The target is the anti-sigma factor antagonist from Amycolatopsis.

Target sequence: MAFDTEAAQPTPLAMTATEHPHDAITIEVAGDVDAATSPRLRARLRDLVESRPSAVVVDMTAVGFCDSSGLSVLVQLNRYCTESGIALSIRPSKVVRRAIELTGLLATLTMAD

Starting binder: SLEEEDEEDYEERAREVRRFLRGMIEHMVKTLRRAEDREELIRLSNYAISGFADLMREAHKDNEELREIYEELLAEFLERIEEVKEERFEEEER

This is the structural model for those sequences.
């Protein structure tokens, strides 16, 4: 019976990285970012920034939910990028922008619209 | 008066932030309930707490009002986590 998956399932996390001229990277993130999925996001972002690109855009326009676990990943990424001279910006969905605003991170994270 | 208007503005913002954080907590609790076993429940719980604490530390730097709200909601979150753990441990003991 198909109902064995009827329990609410989180939207799968999908990530796609694209390289651009001048050593810039965009990573597109789709789905929900929470305690179950954010470890995969953190690991992928860490791998991408180890090459020290000049800029990284985290495109979260297709992210439908982001909790404190997900926001923590962004804060940690921002700290690393600041220390490493990487220009980081976040392209938020409406939900992600609201989360950043209400948790007091507007002064910390750079938005790309 | 001006002080009364400022207090209403703070209370409105505080209600909005609390509502948002409680929604986050509810989602996190749902995620914990979907854990496959006790070990995963504990691991996810610790990870979620660490994320919440990380945000509290960042918000605390520049916003005393937000810090107080975070402390309140962290206590609520910890209480909810213990409830989920007790439910899971009781099921496993049966």

The structures here are modelled rather than measured, so read every effect on binding as a prediction.

Could A59S weaken binding, given that the binder's loop residue A59 only grazes target T103? Unlikely; predicted binding stays similar. Serine hydrogen-bonds to the T103 backbone, but binder Y70 loses its contact with T103, perhaps cancelling the benefit. The starting design remains the template, the best design so far, on which each candidate is built.

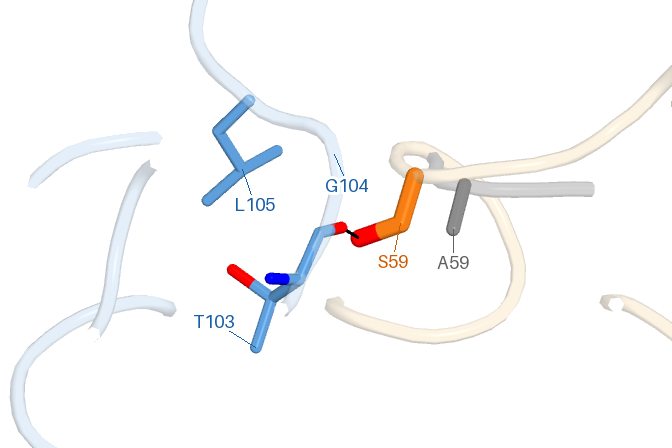
A59S beside target T103, G104 and L105, with the old side chain gray, the new one orange and the target blue. In every panel, a dashed line is a polar contact in that particular model; the description keeps to bonds found in a majority of the models.

Is M28R with E58H a gain or a loss? Binder M28, in helix 1, rests on target D67, while E58, in helix 2, forms a salt bridge with target R79 and touches V75, L105 and T108. Seemingly a large loss, with no reliable bound structure predicted. Histidine cannot supply the negative charge that R79 pairs with, though either mutation could be responsible.

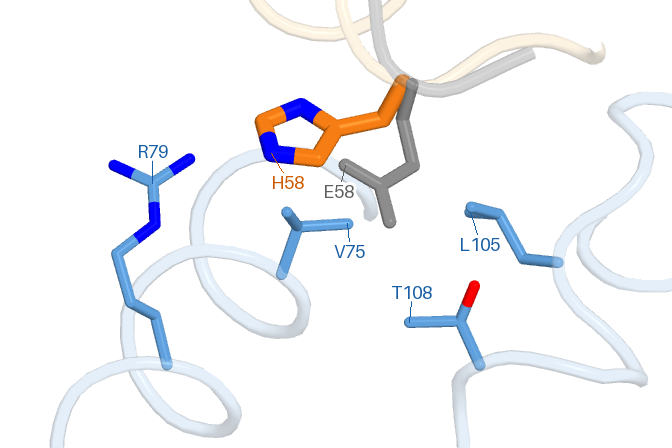
E58H with target V75, R79, L105 and T108.

What should we expect of F20L, where the helix 1 phenylalanine lies against target A99, L102 and T103? It is expected to enhance binding. Leucine keeps A99 and L102, and binder A59 and H60 settle against T103, with H60 also hydrogen-bonding to the L102 backbone. Some contacts of binder M28 and E58 lapse, but the smaller hydrophobic side chain may let the loop sit closer. This becomes the template.

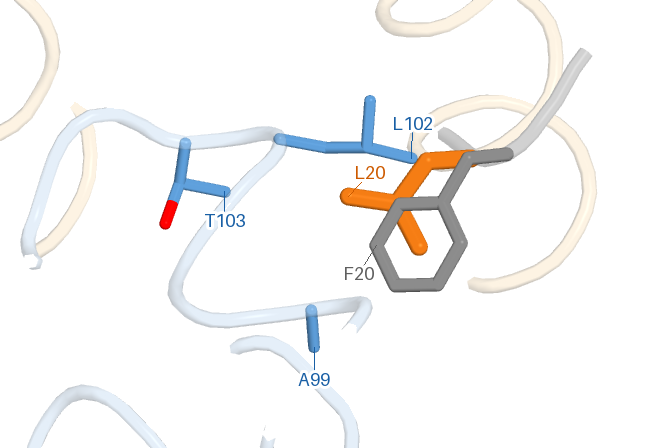
F20L with target A99, L102 and T103.

How does E58T compare with the template, whose glutamate touches target V75 and pairs with R79? It is predicted to bind more weakly. Threonine contacts V75 and L105, but is short and uncharged, and the missing salt bridge probably outweighs that packing.

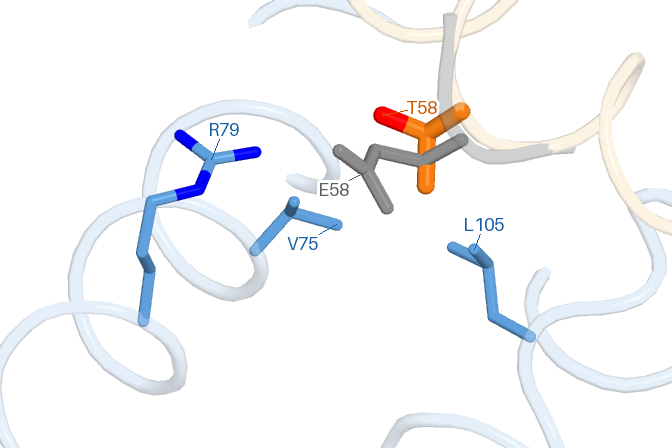
E58T with target V75, R79 and L105.

How does M24P look, replacing a helix 1 methionine that sits on target D67 and S68? Very poor in the prediction, which finds no convincing complex. Methionine's fit is presumably missed, and proline also tends to disrupt a helix.

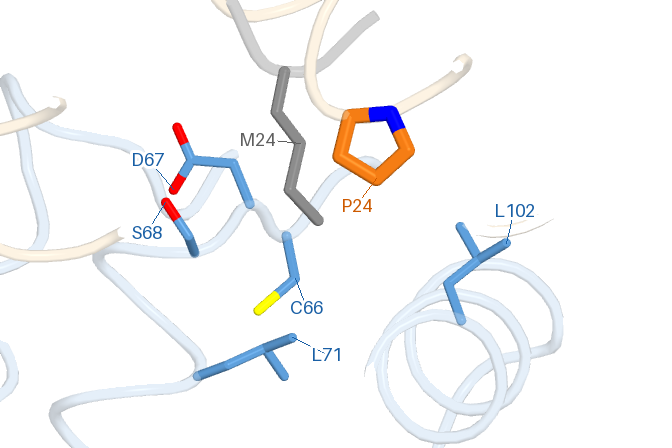
M24P near target D67, S68 and L71.

Could L20N boost affinity where leucine now meets target A99 and L102? No, it is predicted to reduce binding. Asparagine keeps only L102, and its polar amide seems ill suited to this hydrophobic patch.

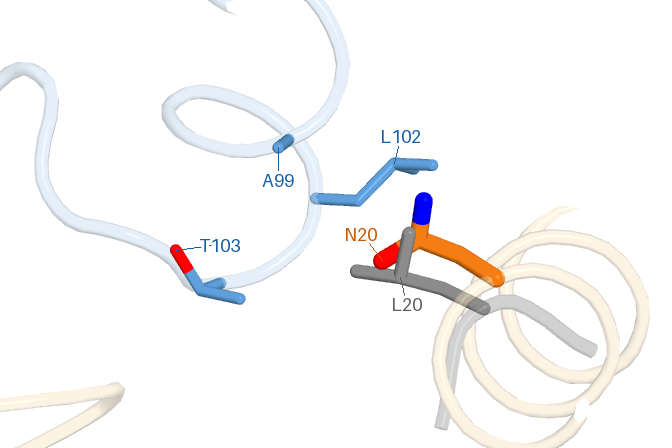
L20N with target A99, L102 and T103.

Could R13E with G51E weaken the interaction? In helix 1, R13 touches target L102 and hydrogen-bonds to the E101 backbone; in helix 2, G51 skims target S68, S69 and S72. Yes, it is predicted to. E51 gains a salt bridge to target R42 and a hydrogen bond to S72, but binder D54 loses S72 and E13 holds nothing steadily. The new bonds may not repay those lost.

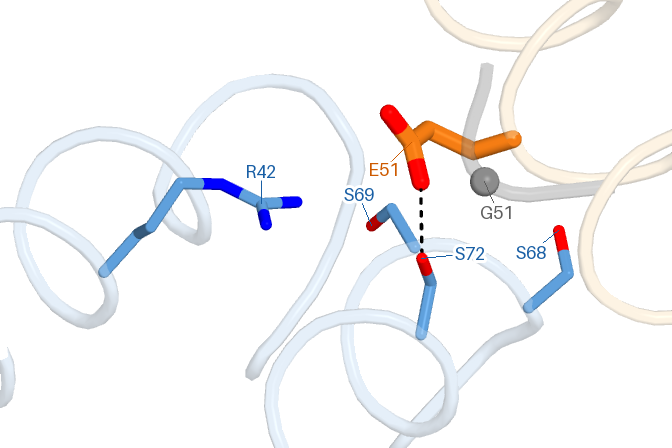
G51E with target R42, S68, S69 and S72.

Would you call H27Y with L55V a gain or a loss? H27, in helix 1, hydrogen-bonds to target D34 and leans on F65, and L55, in helix 2, contacts target S68, L71 and T103. Seemingly a loss, as modelled. Tyrosine keeps the packing but bonds to target D32 instead. Valine touches S72 in place of T103, from which binder A59 and H60 also withdraw. That loosening may be the cost, though neither mutation is tested alone.

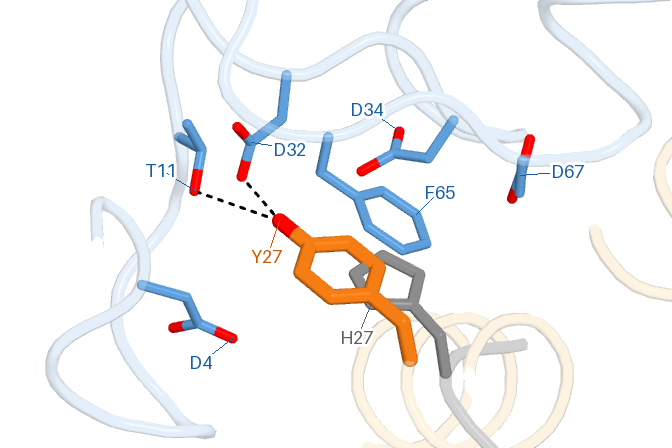
H27Y near target D32, D34 and F65.

What is the expected effect of M24L, another replacement for the methionine on target D67 and S68? It is expected to diminish binding sharply, leaving no dependable pose. Leucine is hydrophobic and comfortable in helices, so the site probably needs methionine's slender, flexible shape.

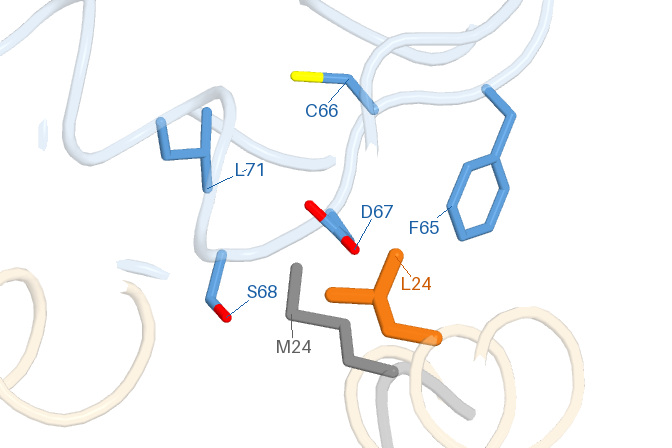
M24L near target D67, S68 and L71.

How does L20V with L55R compare with the template, where L20 covers target A99 and L102, and L55 covers S68, L71 and T103? Modelled binding is far weaker, and the binder finds no secure placement. Valine may be too short, or arginine may bring a charge into a largely nonpolar site; the two effects cannot be separated.

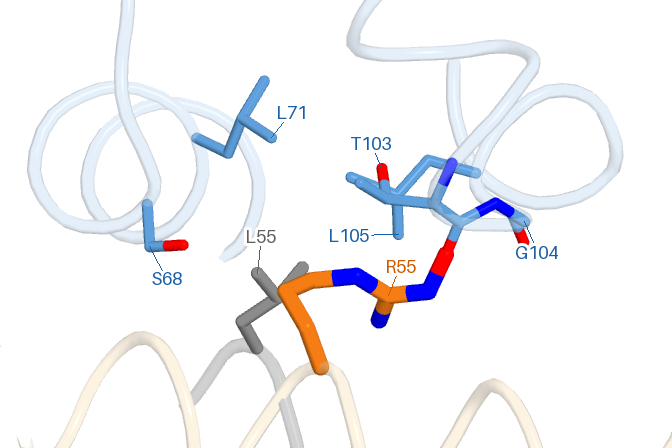
L55R with target S68, L71 and T103.

How does M24I with H60K look? M24 lies on target D67 and S68, and the loop's H60 hydrogen-bonds to the backbone of target L102 and T103. Very poor; predicted binding deteriorates greatly. Isoleucine retains only D67, and lysine makes no lasting contact. Another branched side chain at 24 may fit badly, though losing H60 could contribute.

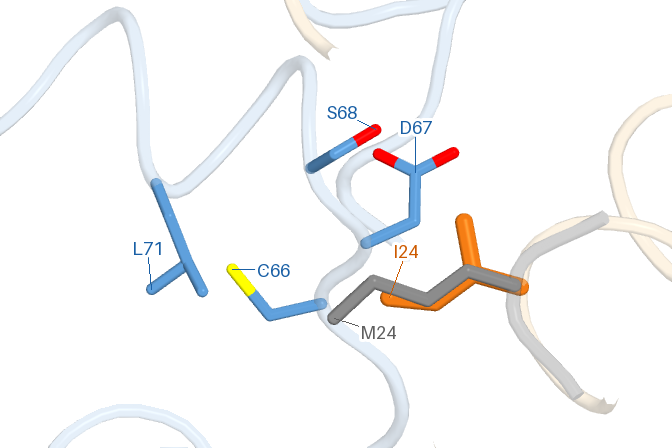
M24I near target D67, S68 and L71.

Could A59L with Y70T boost binding, when A59 rests on target T103 and Y70, in helix 3, just brushes L102 and T103? No, computed binding falls. Leucine still touches T103, but threonine is out of contact and binder H60 lets go of L102 and T103. Extra bulk at 59 or the missing ring at 70 might shift the loop.

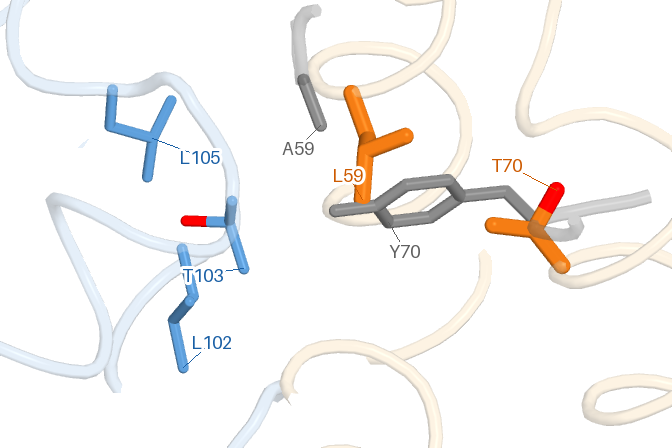
A59L and Y70T near target L102, T103 and L105.

Could R13E with A59E weaken binding, given that R13 holds target E101 and L102, and A59 meets T103? Yes, and the predicted drop is large. Neither glutamate engages the target steadily, and binder H60 again detaches. E13 may be repelled by E101, while E59 may be too large and charged for its spot.

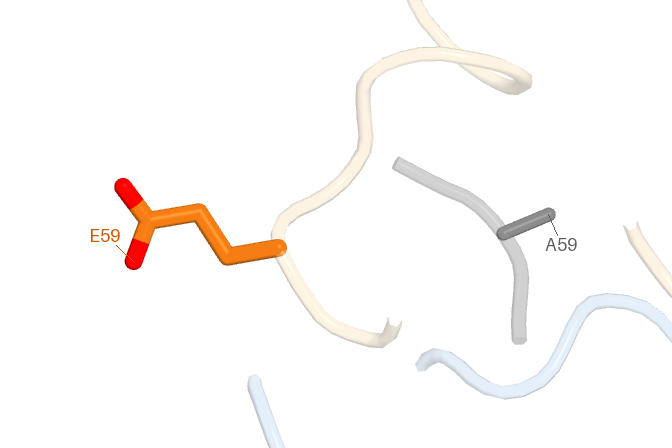
A59E, with the old binder laid onto the new pose and no target residue close enough to draw.

Is E16F a gain or a loss, where the helix 1 glutamate pairs with target R98 and touches L102? Seemingly a loss, going by the prediction. Phenylalanine preserves the L102 contact but cannot form the salt bridge, which suggests that charge matters more here than hydrophobic surface.

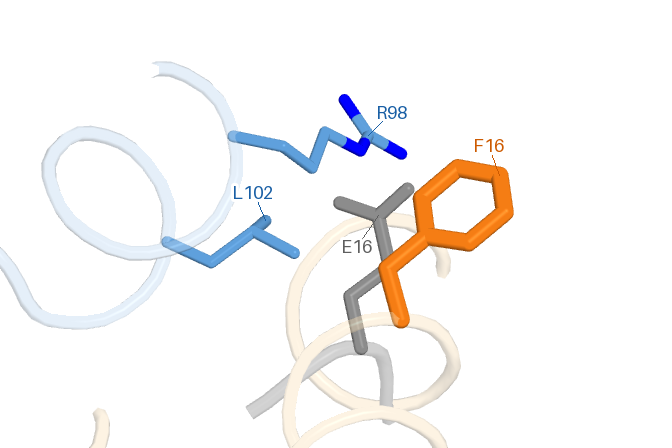
E16F with target R98 and L102.

What should we expect of T31I with E58K? T31, in helix 1, is on the fringe of target D34 and A36, and E58 touches target V75 and pairs with R79. Binding is expected to diminish greatly, with no trustworthy complex. Lysine facing R79 would turn attraction into repulsion, a plausible cause given the earlier results at 58.

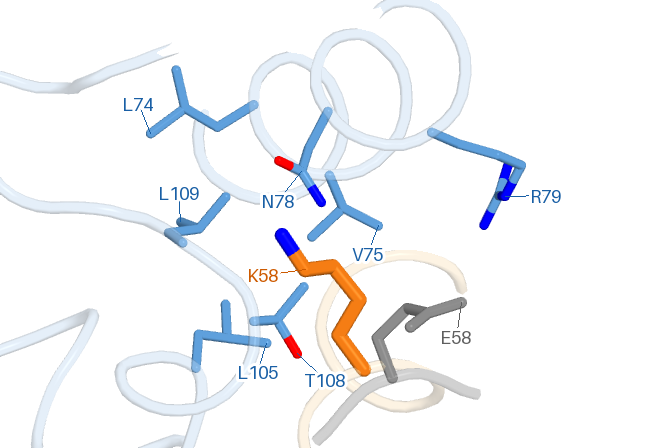
E58K, laid onto the template's pose, near target V75, R79 and L105.

How does T31I with L44S compare with the template, where T31 grazes target D34 and A36, and L44, in helix 2, rests on A36? It is predicted to bind more tightly. Isoleucine spreads over target D34, A35 and A36, while serine leaves the interface. Binder Y47 gains A35 and a hydrogen bond to S38, and M28 regains D67, although A59 and H60 release T103. Isoleucine may cover this target loop better than L44 did, but the credit belongs to the pair. This becomes the template.

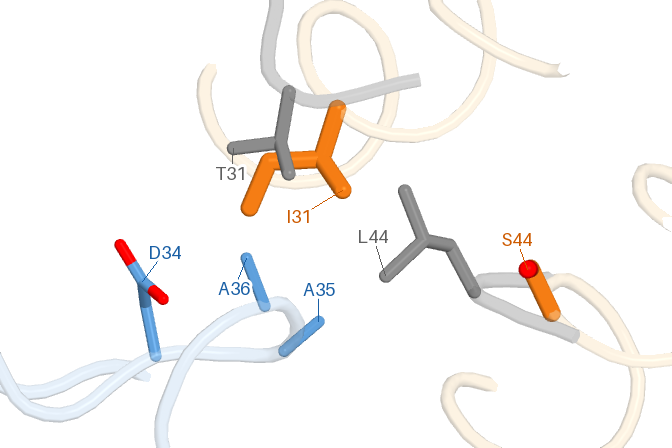
T31I and L44S with target D34, A35 and A36.

How does E4V with S44M look, when neither E4, in helix 1, nor S44 has a steady contact with the target? Poor; modelled binding deteriorates. Neither replacement engages the target, and binder F52 loses target S68. The contacts do not clearly explain the drop.

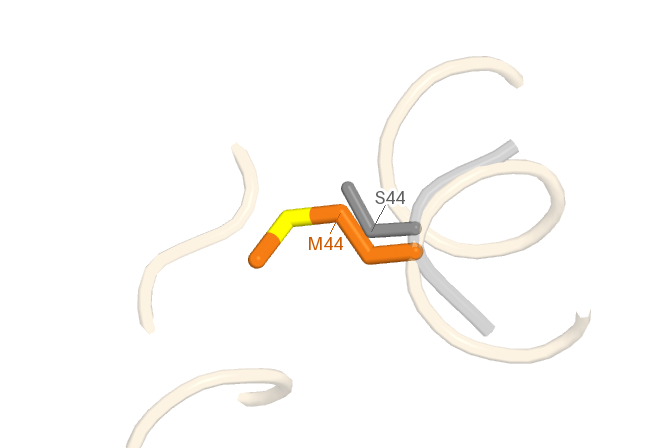
S44M, with no target residue close enough to draw.

The best design carries F20L, T31I and L44S, and is predicted to bind far better than the start.

Final binder: SLEEEDEEDYEERAREVRRLLRGMIEHMVKILRRAEDREELIRSSNYAISGFADLMREAHKDNEELREIYEELLAEFLERIEEVKEERFEEEER

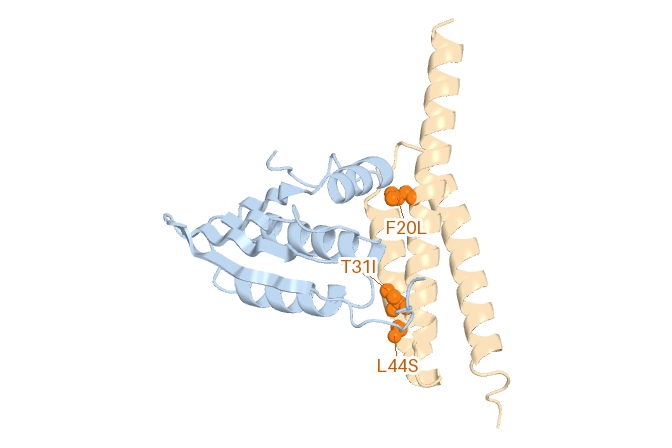
The final complex, with the target pale blue, the binder pale orange and the changed side chains as orange spheres.

So what does this target want? The predictions favor well-fitted hydrophobic side chains: leucine at binder position 20 against target A99 and L102, methionine at 24 on D67 and S68, and isoleucine at 31 over D34 to A36, accompanied by serine at 44. They also favor glutamates at 16 and 58, pairing with target R98 and R79. The best model further keeps binder L55 on target L71 and T103, and hydrogen bonds from binder H27 to D34, Y47 to S38, D54 to S72 and Q76, and Y70 to the T103 backbone.

The predictions argue against a polar residue at 20, proline or branched side chains at 24, and giving up either salt bridge. On the weaker evidence of paired mutations, they also discourage glutamate at 13, arginine at 55 and large side chains at 59.